# Side-chain replacements in a minibinder for an Actinomycetes NUDIX protein

The target was a NUDIX domain-containing protein from Actinomycetes.

Target sequence: MAMSTIAEFAGVEAPGYPTGRTVVAVVVEWREKIALLKRSQSLHHDRGRWHCVTGFVETDATPREQALRELFEETGLDRADVIDLRQGSQLVLNDDSGAPWVVHTFTAVTSRRRLTLDWEHESYRWTAPAKTPRFANRVSWLDPVLEATGHLAR

Starting binder: GFDLTAAEELLLEADSGSTLAYFAVKSFIRRARRSPNPSEAELIATMRRVLRELVADGASPADVSDVANAFAKIIEHHLEQERRRRRRQQ

Computed backbone of the complex, before any changes:
């Protein structure tokens, strides 16, 4: 640790904590339907609620690369199964503590209807996007993601 | 290998209902599974990498501490299971 480097920062106010927490949210599409995934009852976070594929964007990955990693891990879809990966609008959403999250949204168009869920999910359903309101027990951020990816009109 | 059920249970015990802790633990588990039977040193290195990324992404010291505690519990659980498996094989 160089003393001159420390001195250079001594007069600079530490920036307010950067507000970004960065994740991907991926809506899986097969033909004209989207997959809603149900969180396992054994988990505390969003227990039993309907959502989509999500995960942190790791420093060794772009958001697009991270989306493919999360797809494989959570649904078993590999690169050969993904016909198209379309980026939607970026969102900034606050968590329960008020902290902002940057959400990179994607639609992953799959050639394969059958998913192999990981430990985080107990079941899934294919639904027309317009029927998503029928899933009353869905996470509050799902609708913004569906809008950002063009599955719901805003 | 690295036991996902145990990690899931530890996530529940850590009361890691926070969104940050959840995503951080998920990222840690993914990286730990890159090795079929990660050593203590590999798990600690993975933990440090994820924590450094959280700090770089602006996580508060309190959030980093919460995540570090969750990781420590997961690592201890894994190492204990490995010790039990080794004793059974002898």
């Amino acid at each position: 640790m160089a003393m001159s480097t420390i001195a250079e920062f001594a007069g600079v106010e530490a920036p307010g904590y950067p507000t970004g927490r960065t994740v991907v949210a991926v809506v899986v599409e097969w033909r004209e339907k989207i997959a809603l995934l149900k969180r396992s009852q054994s988990l505390h976070h969003d227990r039993g609620r309907w959502h989509c594929v999500t995960g942190f964007v790791e420093t060794d990955a772009t958001p697009r690369e991270q989306a493919l990693r999360e797809l494989f891990e959570e649904t078993g879809l590999d690169r050969a199964d993904v016909i198209d990966l379309r980026q939607g609008s970026q969102l900034v959403l606050n968590d329960d503590s008020g902290a902002p999250w940057v959400v990179h949204t994607f639609t992953a168009v799959t050639s394969r209807r059958r998913l192999t869920l990981d430990w985080e999910h107990e079941s899934y359903r294919w639904t027309a996007p317009a029927k998503t309101p029928r899933f009353a027990n869905r996470v509050s951020w799902l609708d913004p993601v569906l809008e950002a990816t063009g599955h719901l009109a805003r | 290998g690295f036991d996902l059920t145990a990690a899931e249970e530890l996530l529940l015990e850590a009361d890691s209902g926070s969104t940050l802790a959840y995503f951080a633990v998920k990222s840690f588990i993914r990286r730990a599974r890159r090795s079929p039977n990660p050593s203590e040193a590999e798990l600690i290195a993975t933990m440090r990498r994820v924590l450094r990324e959280l700090v770089a992404d602006g996580a508060s010291p309190a959030d980093v501490s919460d995540v570090a505690n969750a990781f420590a519990k997961i690592i201890e659980h894994h190492l204990e299971q490995e010790r039990r498996r080794r004793r059974r094989q002898q």

All structures and binding effects were computed, not measured, and may be mistaken.

## 1. D15N/T19D

The first round replaced the binder's D15, in a loop, and T19, in helix 2. Their contacts were unknown because the starting design could not be placed reliably. By the model, the variant was more likely to bind, and it became the best design so far. D19 hydrogen-bonded to target H45 and lay against that ring and W101, while N15 grazed target H44 and H45. The hydrogen bond may have anchored the helix despite the like charge of target D95 nearby.

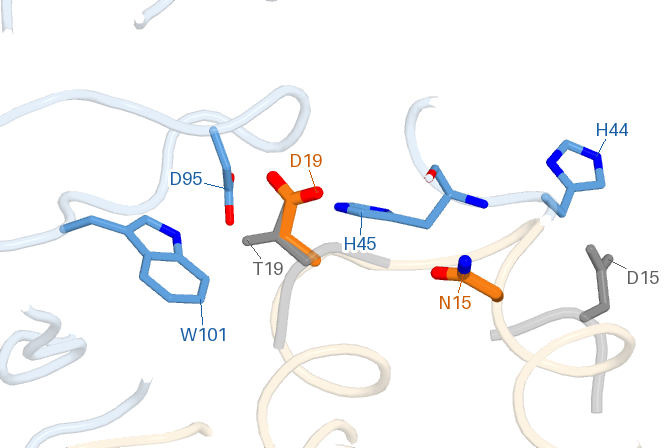
D15N/T19D beside target H44, H45, D95 and W101, with old side chains gray, new ones orange and target residues blue. In every panel, a dashed line is a polar contact in that particular model; some don't hold up in repeat predictions, and the text doesn't count them.

## 2. E8Q/R31M

Binder E8, in helix 1, rested on target W119, and binder R31, in helix 2, formed a salt bridge with target E58. Predicted affinity fell sharply with E8Q/R31M, which was discarded. No reliable pose remained. Methionine cannot pair with a carboxylate, a plausible cause, although E8Q could have contributed.

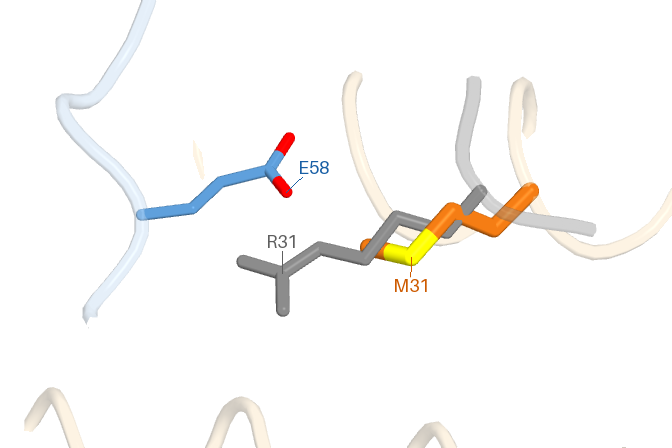
R31M near target E58, overlaid on the earlier design's pose.

## 3. L20E/R31H

This round again replaced binder R31, the partner of target E58, together with L20, which lay against target R21 and W101. The variant ranked far lower and was dropped. Its placement was uncertain. Histidine is short and mostly neutral, and glutamate put a charge where leucine had met an aromatic ring, so either could have been responsible.

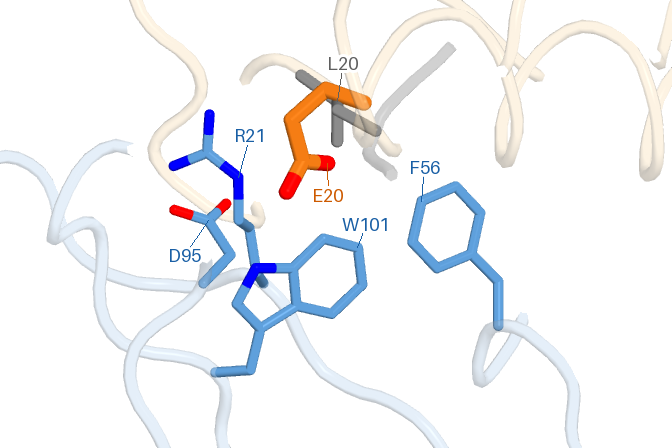
L20E among target R21, F56, D95 and W101, overlaid on the earlier design's pose.

## 4. S27E/L54Y

Binder S27, in helix 2, lightly touched target F56 and E58, while L54, in helix 3, pressed against the same F56. The replacements were predicted to diminish binding greatly and were not kept. The model found no dependable arrangement. Both side chains grew, perhaps crowding target F56, and the new glutamate may have been repelled by target E58.

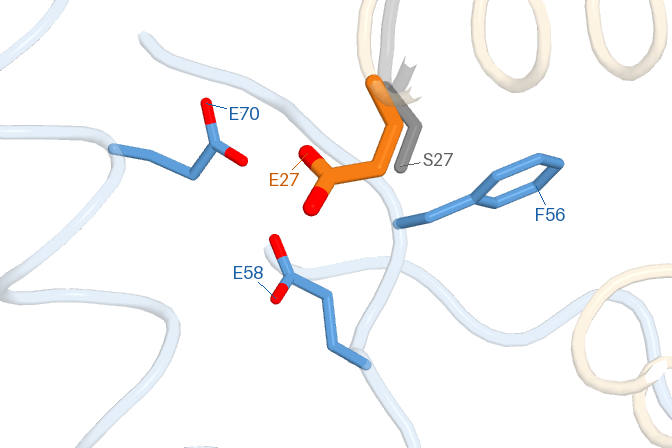
S27E near target F56, E58 and E70, overlaid on the earlier design's pose.

## 5. E8V/L12I

In the binder's helix 1, E8 met target W119, and L12 met target S42 and L43. E8V/L12I was far inferior by the score and was set aside. With no trustworthy pose, contacts offered no explanation. Both new residues branch at the β-carbon, which can disfavor a helix and alter its fit.

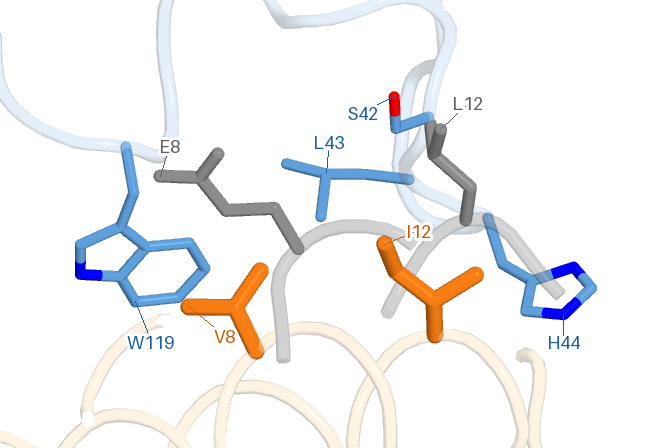
E8V/L12I with target S42, L43, H44 and W119.

## 6. R30S/S35L

Binder R30, in helix 2, formed salt bridges with target E70, E74, D118 and E120, whereas the loop residue S35 had no lasting contact. The pair was predicted to boost binding and was carried forward. S30 hydrogen-bonded to target E73, and L35 stayed clear. Binder R34 now reached target R69 and binder D57 gained hydrogen bonds to target T19 and R21, although binder L20 left target W101. A smaller residue at 30 may have let the binder settle better, outweighing the lost salt bridges, but neither replacement was tested alone.

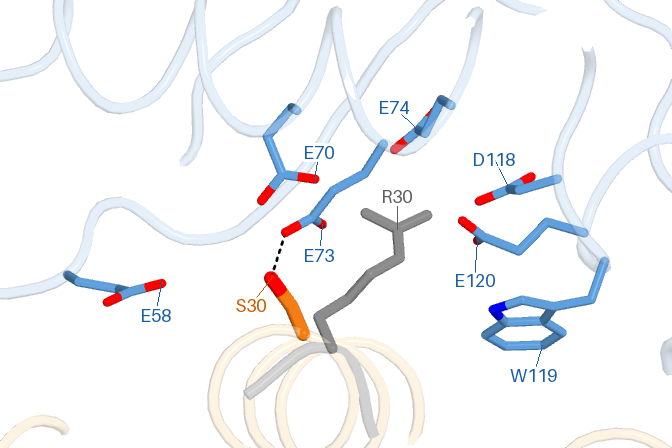
R30S with target E58, E70, E73, E74, D118, W119 and E120.

## 7. D57G/A59V/A72D

Binder D57, in helix 3, hydrogen-bonded along the target stretch from T19 to T22. A59, in the following loop, brushed target T19 and G20, and A72, in helix 4, had no stable contact. Predicted affinity rose, making this the best design so far. G57 only skimmed the target, V59 settled against target G20, and D72 made no contact. Binder L20 returned to target W101 and left F56. Valine's nonpolar fit against the exposed backbone of a glycine may have compensated for the lost hydrogen bonds, though the replacements were not separated.

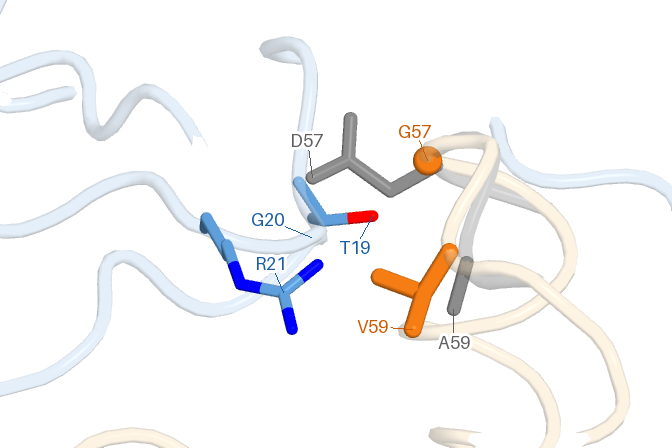
D57G/A59V beside target T19, G20 and R21, with the old binder overlaid on the new pose.

## 8. S16Y/I29V/R84E

Of these binder positions, only I29 in helix 2 engaged the target, at W119. The variant ranked about level with the best design so far, which was retained. Y16 and E84 stayed out of contact, V29 touched the tryptophan only faintly, and binder N15 gained a hydrogen bond to target H44. Position 29 apparently could spare a methyl group.

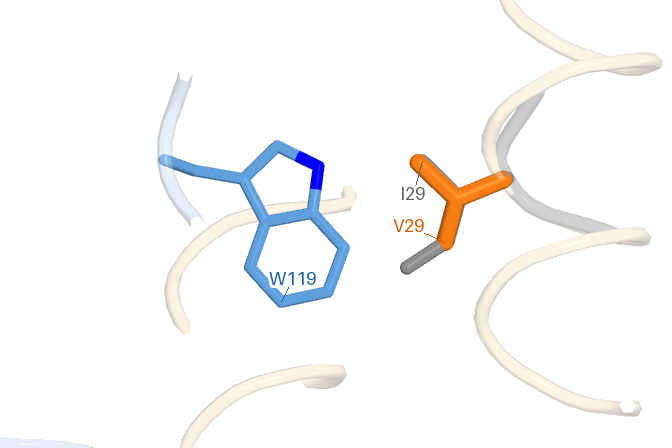
I29V next to target W119.

## 9. E53S/D72T

Binder E53, in helix 3, hydrogen-bonded to target T59 and, through its backbone, to target T19. Binder D72 had no persistent partner. By the model, E53S/D72T was less likely to bind, and it was rejected. The pose shifted, bringing S53 against target Y17 and P18 and breaking the salt bridge between binder R34 and target E58. Since T72 also made no contact, the likelier cause was that serine was too short to hold target T59.

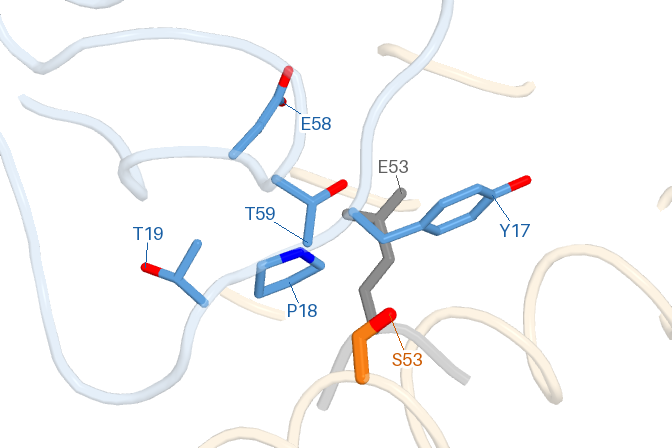
E53S with target Y17, P18, T19, E58 and T59.

## 10. A7L/V55A

Neither A7, in the binder's helix 1, nor V55, in helix 3, touched the target consistently. Predicted affinity was essentially unchanged, and the pair was not adopted. The new residues also stayed off the interface, which probably explained the tolerance.

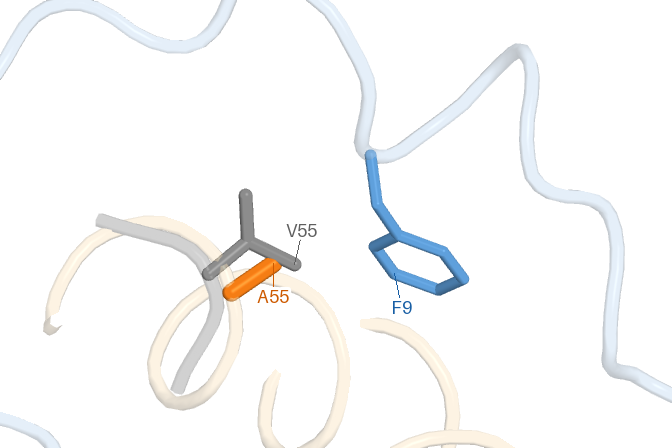
V55A with target F9.

## 11. L20I/K26S/D63E

Binder L20 lay against target R21 and W101, and binder D63, in helix 4, paired with that arginine. Binder K26, in helix 2, formed salt bridges with target E70, E74 and E120 and hydrogen-bonded to the backbone of T54. The variant ranked much lower and was abandoned. E63 preserved its salt bridge, I20 traded target R21 for F56, and S26 offered only a hydrogen bond to target E120. Removing lysine's charge from this acidic cluster was probably costly, although L20I may have shared the blame.

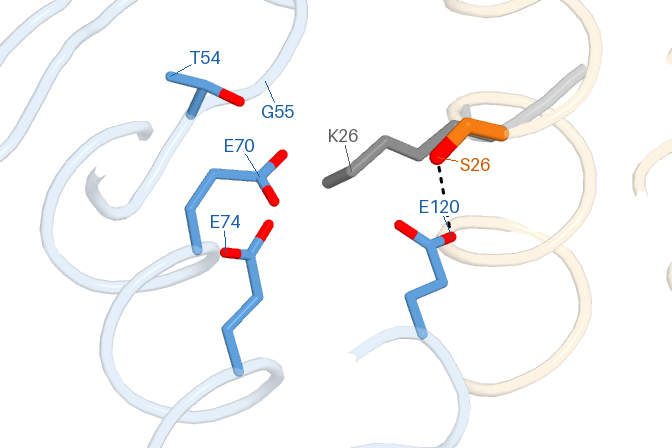
K26S among target T54, G55, E70, E74 and E120.

## 12. I29V/F71L/R88Q

Binder I29, resting on target W119, was replaced along with F71 and R88, helix 4 residues without steady contacts. The score showed no clear difference, so the best design so far stood. V29 still met the tryptophan, and L71 and Q88 remained unengaged, although binder V59 lost target G20. As in round 8, valine seemed adequate at 29.

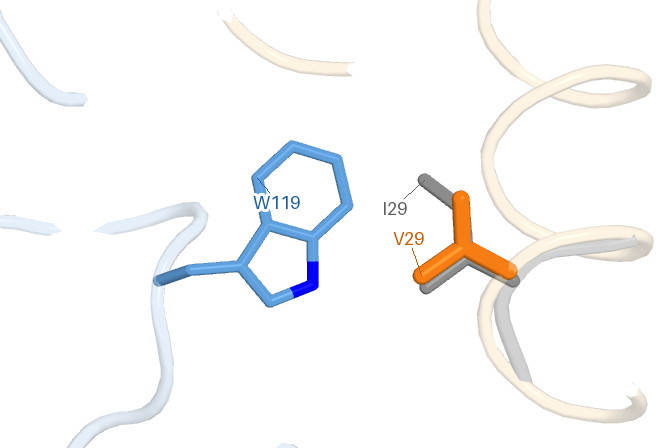
I29V beside target W119.

## 13. L20N/L51F/V55A

Binder L20 contacted target R21 and W101. In the binder's helix 3, L51 contacted target I6, and V55 had no partner. By the model, the variant was far less likely to bind, and it went no further. It could not be placed with confidence. V55A had been tolerated in round 10, pointing instead to polar asparagine in a largely nonpolar site, to the bulk of phenylalanine, or to both.

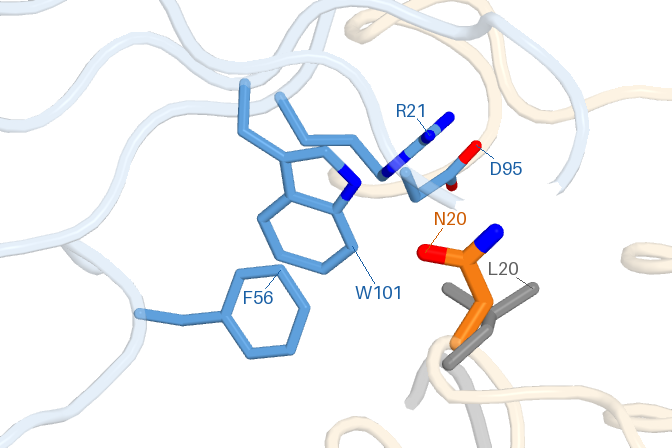
L20N with target R21, F56, D95 and W101.

## 14. A24L/I44G

Binder A24, in helix 2, just reached target F56, and I44, in helix 3, grazed target M3. The replacements were predicted to diminish binding and were discarded. L24 made fuller contact with target F56, G44 made none, and binder Y22 lost its hydrogen bond to target R39. Leucine may have nudged helix 2 out of place, or glycine may have destabilized helix 3.

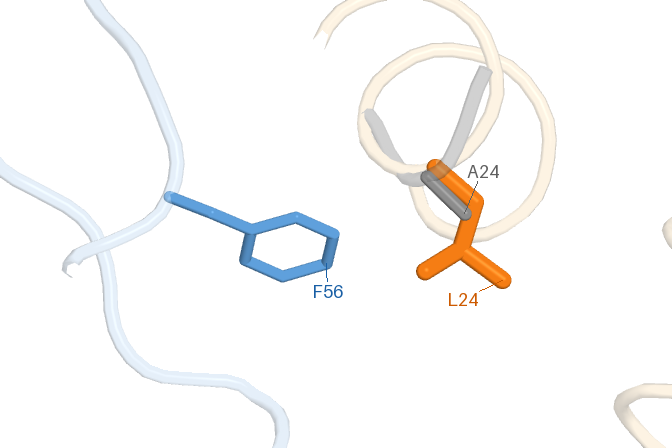
A24L beside target F56.

## 15. L11E/S18T/L51M

Binder L11, in helix 1, leaned on target W119, the loop residue S18 brushed target H45, and L51 met target I6. The variant ranked about the same and was not carried forward. E11 and T18 lost contact, while M51 reached both I6 and F9 of the target. Binder L10 took over at target W119 from residues 8 and 11, suggesting that helix 1 could cover this ring in more than one way.

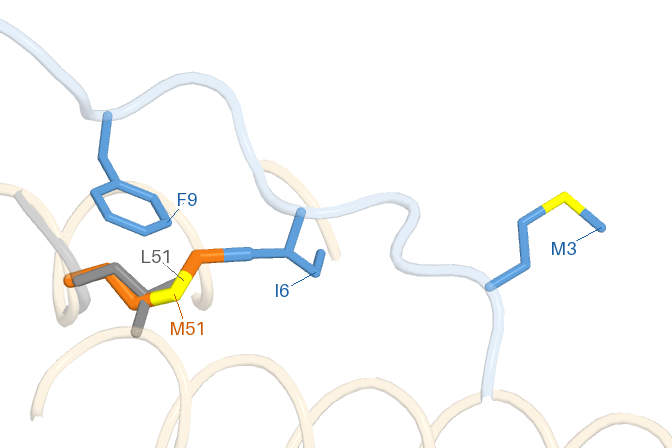
L51M with target M3, I6 and F9.

## 16. E8F/N15D/L20I

Binder E8 rested on target W119, N15 skimmed target H44, and L20 lay against target R21 and W101. The combination was inferior by the score and was not kept. F8 and D15 retained their predecessors' contacts, while I20 again exchanged target R21 for F56. That shift, shared with round 11, suggested a poorer fit for isoleucine, although N15D also undid part of round 1.

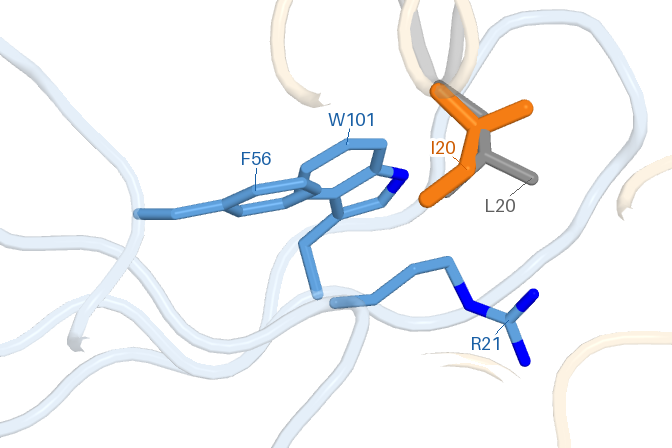
L20I among target R21, F56 and W101.

## 17. E8I/A56E

Binder E8 contacted target W119, and A56, in helix 3, lightly touched target A14 and T19. Predicted affinity held roughly steady, leaving the best design so far in place. I8 still met the tryptophan, and E56 only grazed target T19. Position 8 thus appeared to need no charge and to accept β-branching, making R31M and L12I the stronger suspects in rounds 2 and 5.

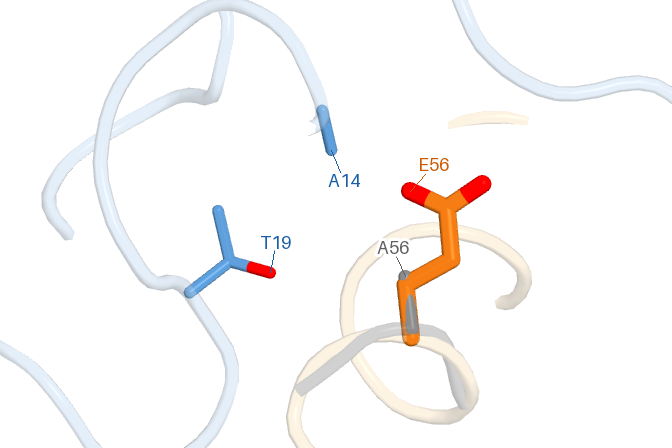
A56E near target A14 and T19.

## The final design and the target's preferences

The best design overall came from round 7 and carried D15N/T19D/R30S/S35L/D57G/A59V/A72D. It ranked far higher than the start and had a confidently predicted interface.

Final binder: GFDLTAAEELLLEANSGSDLAYFAVKSFISRARRLPNPSEAELIATMRRVLRELVAGGVSPADVSDVANAFDKIIEHHLEQERRRRRRQQ

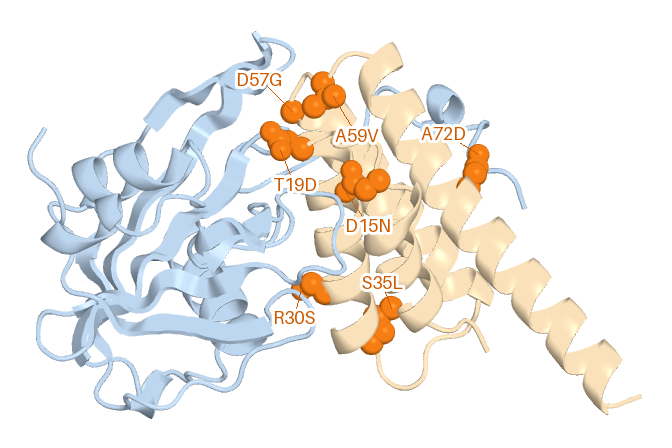
The final complex, with the target pale blue, the binder pale orange and side chains that differ from the start as orange spheres.

The predictions favored an interface built on the binder's helix 2, although the support came from combined replacements and modelled contacts. Toward the target's acidic residues, they favored lysine at binder position 26, facing E70, E74 and E120, and arginine at 31 and 34, facing E58. More positive charge was not always better, since serine at 30 was preferred alongside S35L. Aspartate at 19 suited target H45. Binder Y22 and F23 were never varied, but the former hydrogen-bonded to target R39 and E120, and the latter filled a site lined by target V23, F56 and W101.

Around this core, the model favored leucine at binder positions 12, 20 and 54, leucine or methionine at 51, glutamate at 53 to reach target T59, and glycine at 57 with valine at 59 beside target G20. An acidic residue at 63 paired with target R21, while positions 8, 11 and 29, around target W119, allowed some variation. The changes to avoid, on these predictions, were removing the charge at 26 or 31, replacing L20, shortening E53, and adding bulk at 24, 27 or 54 around target F56.